# Editing a nanobody against a peptidase M10 domain

The target is a peptidase M10 metallopeptidase domain-containing protein from Thermoleophilia bacterium.

Target sequence: MQVRRHHRATALVVARSTGTQRVSASQLTTARVAVSKLPAADRALLARHGLRVELVPATALEDGMLGATSIVRDADGRWAPTTIRVASRIHGRGVESLAEVVQHEVGHAISVLRSQDRSEDAAGAYARTH

Starting nanobody, numbered sequentially along the chain: QVQLVESGGGLVQAGGSLRLSCAASGRTISSYPVAWFRQAPGKEREFVAAVGRYGSTNYADSVKGRFTISRDNAKNTVFLQMNSLKPEDTAVYYCAATQKYGRPDRARSLDYWGQGTQVTVSS

The predicted pose of the binder on its target:
Amino acid sequence: MQVRRHHRATALVVARSTGTQRVSASQLTTARVAVSKLPAADRALLARHGLRVELVPATALEDGMLGATSIVRDADGRWAPTTIRVASRIHGRGVESLAEVVQHEVGHAISVLRSQDRSEDAAGAYARTH
Amino acid sequence: QVQLVESGGGLVQAGGSLRLSCAASGRTISSYPVAWFRQAPGKEREFVAAVGRYGSTNYADSVKGRFTISRDNAKNTVFLQMNSLKPEDTAVYYCAATQKYGRPDRARSLDYWGQGTQVTVSS
């Protein structure tokens, strides 16, 4: 029998400011609200694997990207998520909200952890239902 | 995967209008942000307009007030209404889509592309 732990959204989201590129309290709050809407089991799964949503300046992501979930092969040959990064500000020509990006990137991590499914379809389906 | 086919291009006089369609197949377009880009001969491909999954829109400054992007998920189609056309709007117009979250004004953030439709605006 497994004992489930609840993990609060405030502990699952971190700001990664760099130099003059700061993550605001408002941006951090928005991401934490998005994480708080996830099922408790999913929040616990992230915490169990040491995963946090990292709000980063857009320059920390590949040009043109608003989010990135890093996935590697672990020592057992399985896919494992290692980072979940989301641009702290959706600027300019954006048509998606910060909350939507957070839920999509978390969807990648959850889909890999539960099903070894790295597809965009799985992440998109996750985001639509949460 | 999703396939995109543009239609509605043609020759039109300056000041005229055209409506481009981007028909999707293979997947419902409802889960995809869609963008229009255009490329004139000898120029870099440039962003025109984008529509998000829930209907939010964004436009290049050069087309604001003249072009309108919309989506009709029931028809699995995205439209670009182009009014007050100018010779400078002459280009091949491409629709593009992705399930990823990226900036739609960056071509590299879009995974699926149509083959394009020619728009020619005569003076």

Every structure and every change in binding here comes from computation rather than measurement.

## CDR1 and CDR3

The first mutant takes the nanobody's serine 31 and lysine 100 both to glutamate, and the predicted verdict is detrimental. In the starting design, our template, Ser31 grazes the target's Arg128, while Lys100 rests against the target's Met65 and Glu120. The mutant has no reliably modelled pose, though an acid placed beside Glu120 could plausibly be repelled.

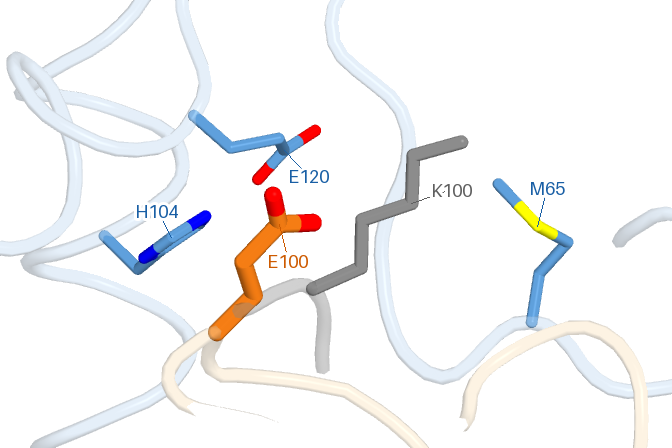
Lysine 100 to glutamate near the target's Met65, His104 and Glu120, with the old side chain gray, the new one orange and target residues blue. Only one of the repeated predictions is pictured each time, with dashes for its possible hydrogen bonds; some don't hold up in repeat predictions, and the text doesn't count them.

Now, when it comes to serine 31 to arginine and glutamine 99 to alanine, predicted binding gets worse. Gln99 lies against the target's Glu120 and Asp121, hydrogen bonding to the latter. Alanine cannot make that side-chain bond, and the new arginine may meet a like charge in the target's Arg128. Both ideas are tentative, since the pose is again uncertain.

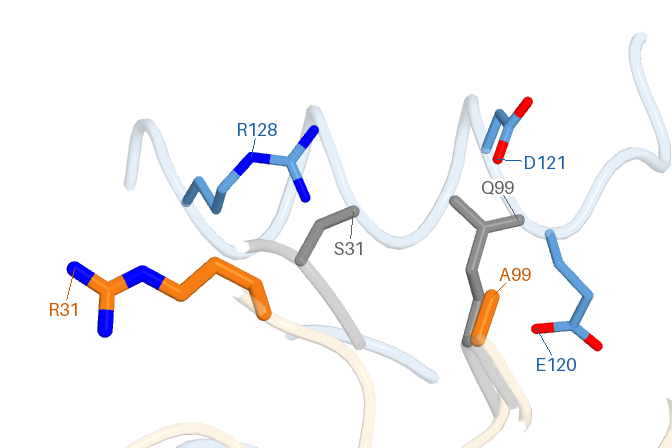
Glutamine 99 to alanine and serine 31 to arginine, with the target's Glu120, Asp121 and Arg128.

With arginine 103 to lysine and arginine 106 to leucine in place, binding is predicted to be weaker than the template's. Arg103 makes a backbone hydrogen bond with the target's Gly64 and leans on its Leu66, while Arg106 forms a salt bridge with the target's Asp63. No dependable pose emerges, but leucine has no charge to sustain that bridge.

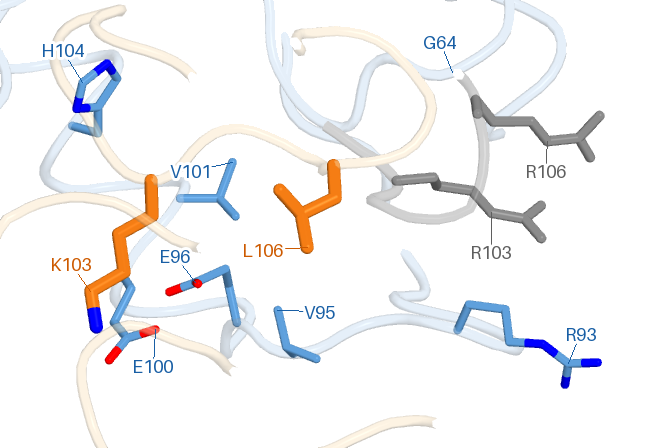
Arginine 103 to lysine and arginine 106 to leucine, laid onto the template's pose near the target's Gly64, Arg93, Val95 and Glu96.

For serine 31 to aspartate with tyrosine 101 to valine, the computed verdict is strongly beneficial. Asp31 turns a glancing contact with the target's Arg128 into a salt bridge. Tyr101 sat among the target's Glu96, Glu100, Val101 and His104, its backbone bonded to the target's Leu66. The smaller valine gives up Glu100 and that bond but touches the target's Glu105.

Elsewhere, the nanobody's Tyr59 gains a backbone hydrogen bond to the target's Arg93, and its Asp61 a salt bridge to the same residue. The new charge pairs may explain the gain, though neither edit is tested alone. This mutant becomes the template.

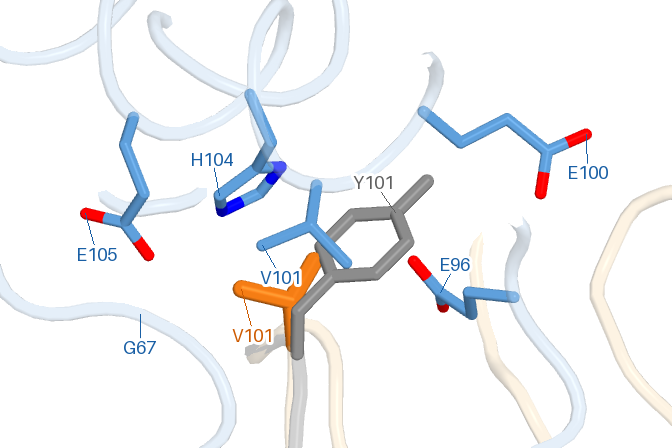
Tyrosine 101 to valine among the target's Glu96, Glu100, Val101, His104 and Glu105.

When it comes to proline 33 to threonine and glycine 102 to asparagine, modelled binding gets better. Pro33 only brushed the target's Val95 and Glu96. Threonine, offering both a methyl and a hydroxyl, packs against the first and hydrogen bonds to the second. Asn102 settles against the target's Gly64, which glycine hardly reached.

The nanobody's Arg106 and Ser109 lose contacts with Gly64, and its Asp31 now lies near the target's like-charged Asp121, but the additions seem to outweigh these costs. Both edits join the template.

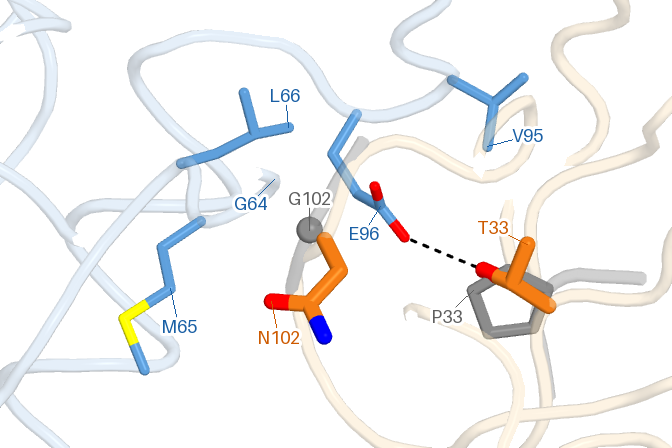
Glycine 102 to asparagine and proline 33 to threonine, with the target's Gly64, Met65, Leu66, Val95 and Glu96.

With lysine 100 to arginine and serine 109 to asparagine in place, expected binding is weaker than the template's. Arginine meets the target's Glu120 as lysine did, and asparagine skims the target's Gly64 as serine did. The nanobody's Arg103 shifts from the target's Leu66 toward its His91, and Asn102 leaves Gly64. These contacts offer no clear explanation.

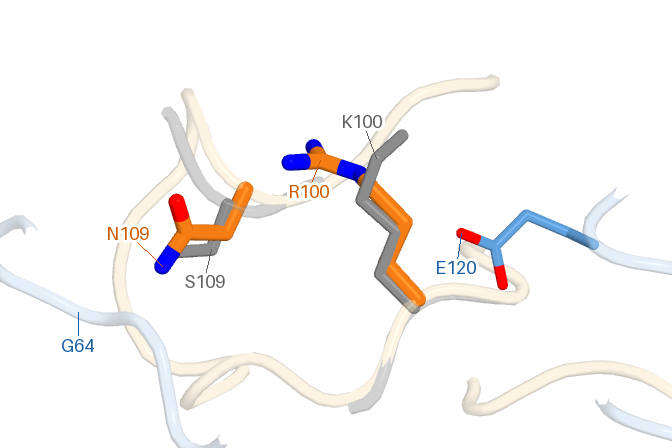
Lysine 100 to arginine and serine 109 to asparagine, with the target's Gly64 and Glu120.

## CDR2 and the middle of CDR3

For asparagine 58 to glycine with valine 101 to tyrosine, the predicted verdict is beneficial. Glycine surrenders Asn58's hydrogen bonds to the target's Gly92 and Arg93, while the nanobody's Ala50 and Thr33 gain packing against the target's Val95 and Glu96, respectively. The restored tyrosine keeps the backbone bond to the target's Leu66, which valine also makes in the current template, and adds packing and a hydrogen bond with the target's Glu100.

Removing a side chain may let this face sit closer. Since each swap between tyrosine and valine accompanies a predicted gain, neither residue can be declared superior. This mutant is the new template.

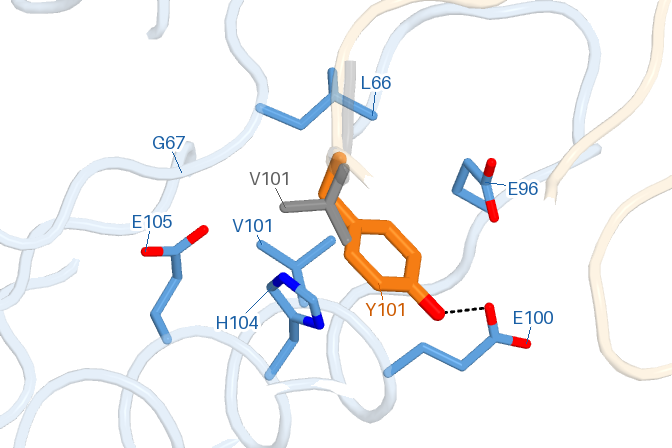
Valine 101 to tyrosine beside the target's Leu66, Glu96, Glu100, Val101 and His104.

Now, when it comes to serine 56 to glycine and glutamine 99 to arginine, predicted binding gets worse. Arg99 turns a hydrogen bond with the target's Asp121 into a salt bridge, but Gly56 loses serine's packing against the target's Val95. The nanobody's Tyr101 also loses its bond to the target's Glu100. An added charge pair apparently cannot make up for the looser fit.

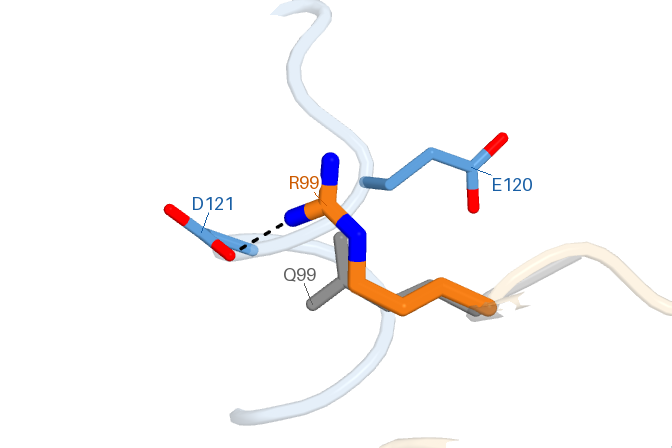
Glutamine 99 to arginine beside the target's Glu120 and Asp121.

With serine 56 to isoleucine and glycine 58 to alanine in place, modelled binding is far weaker than the template's. Ile56 still meets the target's Val95, and Ala58 presses on the target's Arg93, which glycine scarcely touched. The nanobody's Ala50, however, loses Val95. The extra bulk may hold this target loop away.

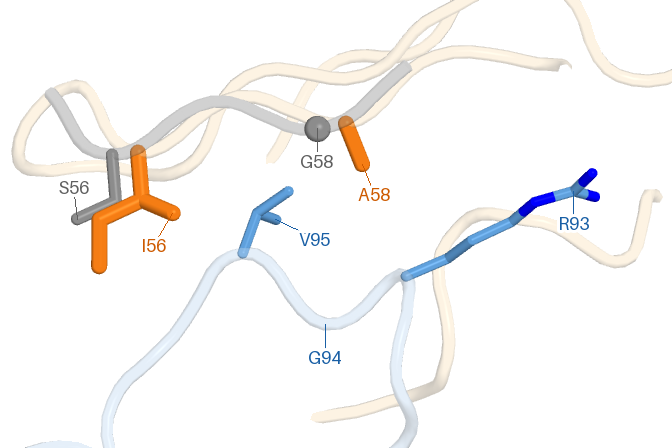
Serine 56 to isoleucine and glycine 58 to alanine against the target's Arg93, Gly94 and Val95.

For glycine 52 to lysine with serine 56 to leucine, the computed verdict is strongly detrimental. In the template, Gly52 lies just at the edge of the target's Val95 and Glu96, and Ser56 rests on Val95. Crowding by the larger side chains is a reasonable guess, but the mutant yields no trustworthy pose to check it against.

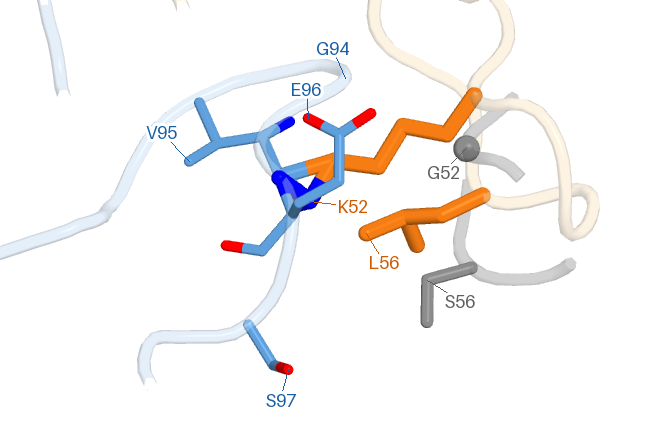
Glycine 52 to lysine and serine 56 to leucine, with the target's Gly94, Val95, Glu96 and Ser97.

When it comes to glycine 58 to methionine and tyrosine 101 to arginine, expected binding gets worse. Arg101 keeps tyrosine's packing and adds a salt bridge to the target's Glu100, plus hydrogen bonds to its His104 and Gly67. Met58 leans on the target's Arg93, but the nanobody's Phe47, Ala50 and Thr33 lose their packing along that same loop. Bulk at 58 may cost more than the arginine brings.

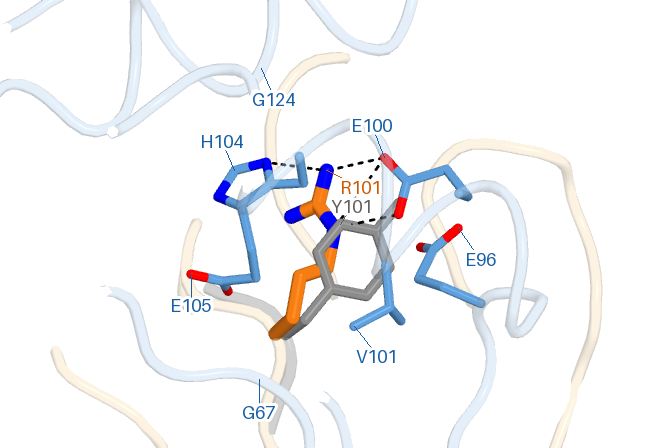
Tyrosine 101 to arginine among the target's Gly67, Glu96, Glu100, Val101 and His104.

With tyrosine 101 to histidine and arginine 103 to leucine in place, predicted binding is much weaker than the template's. His101 hydrogen bonds to the target's Glu96 and His104 but no longer reaches its Glu100. Leu103 keeps the backbone bond to the target's Gly64 and trades the target's His91 for Leu66. Packing by the nanobody's Thr33, Ala50 and Lys100 also disappears, suggesting a poorer fit across the interface.

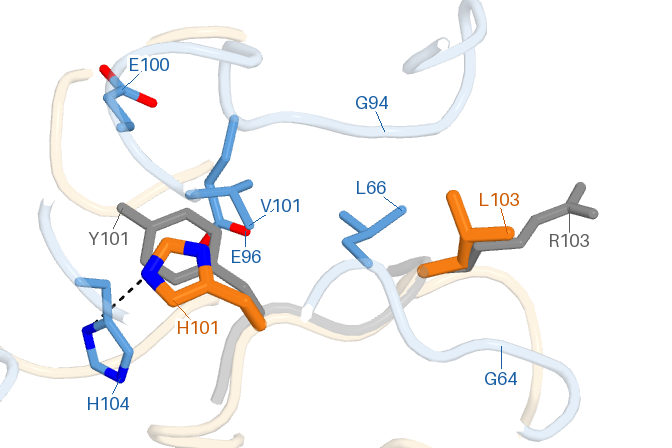
Tyrosine 101 to histidine and arginine 103 to leucine, with the target's Gly64, Leu66, Glu96, Glu100 and His104.

## The charged rim

For arginine 27 to glutamine with tyrosine 59 to leucine, the predicted verdict is inconsequential. Gln27 replaces a salt bridge to the target's Asp121 with a hydrogen bond, and Leu59 loses the backbone bond to the target's Arg93. The nanobody's Asp31 is no longer close to Asp121, which may offset those losses. The template stays as it is.

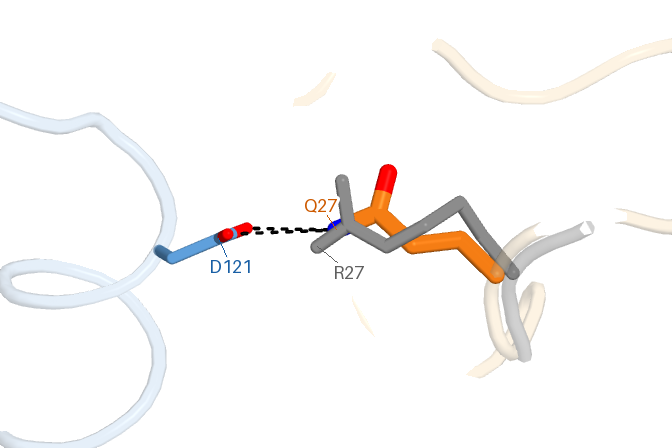
Arginine 27 to glutamine beside the target's Asp121.

Now, when it comes to aspartate 31 to tryptophan and aspartate 105 to glutamate, modelled binding gets worse. The aspartates form salt bridges with the target's Arg128 and Arg93, respectively. Their replacements still touch those arginines, but both bridges are gone. Glutamate retains the charge, so side-chain length probably matters too.

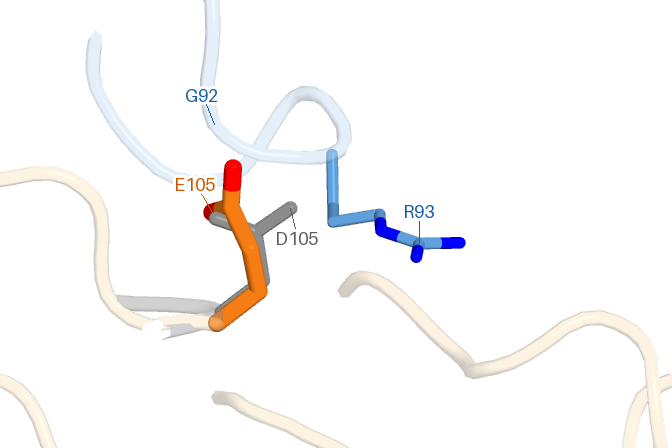
Aspartate 105 to glutamate beside the target's Gly92 and Arg93.

With lysine 100 to arginine and arginine 108 to glycine in place, computed binding is weaker than the template's. Arg100 again just takes over lysine's contact with the target's Glu120. Gly108 gives up a salt bridge to the target's Asp63 and makes no lasting contact instead. That is a plausible cost, alongside lost contacts from the nanobody's Thr33, Ala50 and Tyr59.

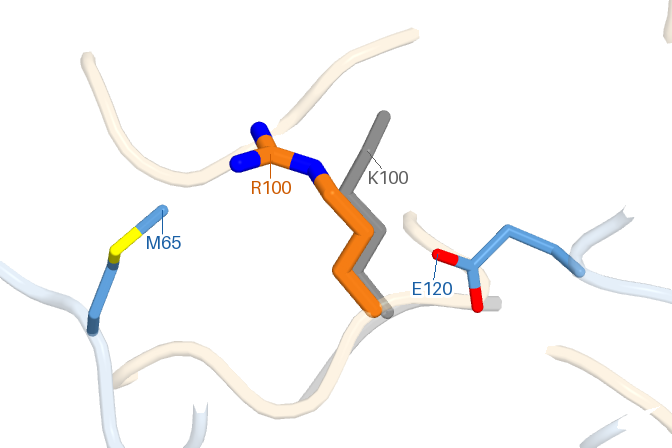
Lysine 100 to arginine near the target's Met65 and Glu120.

## Around the target's Gly64 and Val95

For proline 104 to glycine with serine 109 to tyrosine, the predicted verdict is strongly detrimental. Tyr109 reaches further than serine, lying against the target's Asp63 and Gly64 and bonding to the Asp63 backbone. Gly104 loses proline's packing on the target's Val95, and the nanobody's Arg53 loses its salt bridge to the target's Glu96. Glycine may also leave CDR3 too flexible.

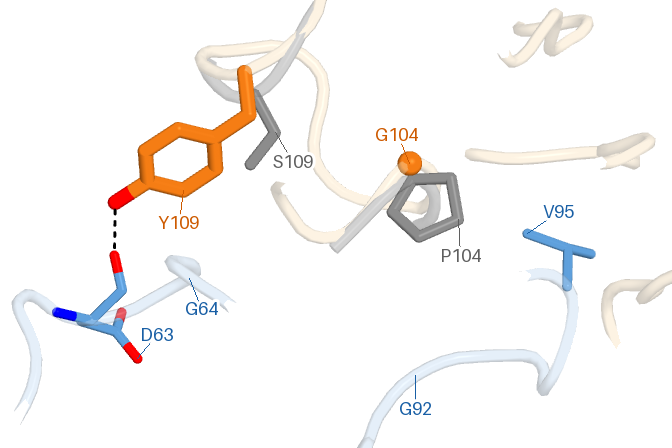
Serine 109 to tyrosine and proline 104 to glycine, with the target's Asp63, Gly64, Gly92 and Val95.

When it comes to glycine 52 to serine and serine 109 to leucine, expected binding gets far worse. Leu109 makes firmer contact with the target's Gly64, while Ser52, like glycine, only grazes the target's Val95 and Glu96. Yet the nanobody's Ala50 and Ser56 both lose their packing on Val95, and Thr33 its packing on Glu96. Even a small side chain at 52 may unsettle this patch, though the leucine could share the blame.

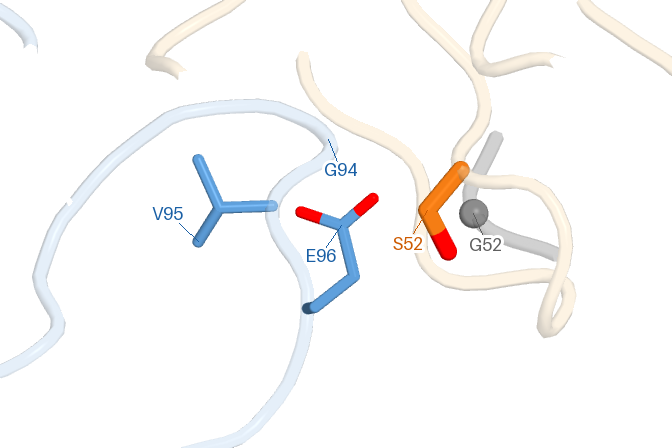
Glycine 52 to serine beside the target's Gly94, Val95 and Glu96.

With lysine 100 to arginine and arginine 103 to tyrosine in place, predicted binding is far weaker than the template's. Arg100 stays on the target's Glu120. Tyr103 keeps arginine's contacts, adds the target's Leu66 and Gly94, and bonds to the backbone of its His91. Meanwhile the nanobody's Thr33 and Ala50 lose their packing, so the ring may gain its contacts at the expense of the wider fit.

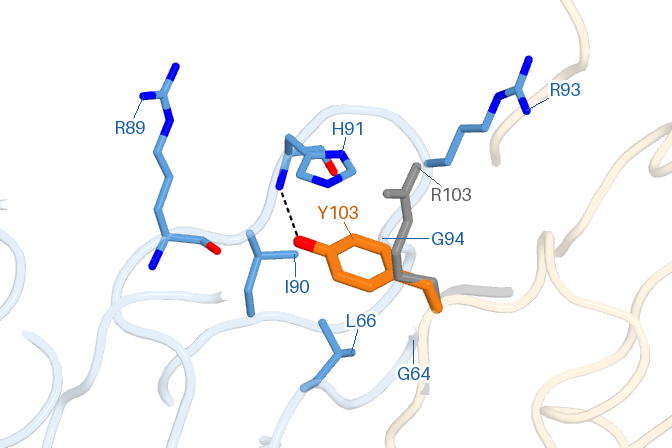
Arginine 103 to tyrosine among the target's Gly64, Leu66, His91, Arg93 and Gly94.

## What this target wants

The best design is the template carrying serine 31 to aspartate, proline 33 to threonine, asparagine 58 to glycine and glycine 102 to asparagine, with tyrosine back at 101. Its interface is modelled with confidence, and it is predicted to bind far better than the starting nanobody.

Final sequence: QVQLVESGGGLVQAGGSLRLSCAASGRTISDYTVAWFRQAPGKEREFVAAVGRYGSTGYADSVKGRFTISRDNAKNTVFLQMNSLKPEDTAVYYCAATQKYNRPDRARSLDYWGQGTQVTVSS

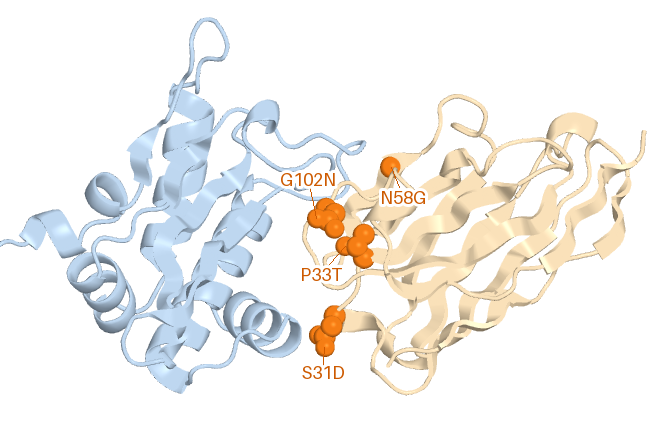
The final complex, with the target pale blue, the nanobody pale orange and side chains that differ from the start as orange spheres.

The predictions favor a close fit around the target's Val95 and Glu96. On the nanobody, that means small residues at 50, 52, 56 and 58, a threonine at 33 and an arginine at 53 to engage Glu96, and a proline at 104 against Val95. In CDR3, positions 101 and 103 supply backbone bonds to the target's Leu66 and Gly64. Tyrosine suits 101, although valine also appears in improved designs, and every mutant that replaces Arg103 is predicted to fare worse.

Around that center, the predictions favor matched charges: nanobody aspartates at 31 and 105 for the target's Arg128 and Arg93, and arginines at 106 and 108 for its Asp63. The nanobody's Gln99 and Lys100 suit the target's Asp121 and Glu120, while Arg27's salt bridge looks more negotiable.

Because the edits come in pairs, these preferences are inferences. The predictions argue most consistently against adding bulk at the nanobody's 52, 56, 58 or 109, and against gaining local contacts while losing the packing on the target's Val95 and Glu96.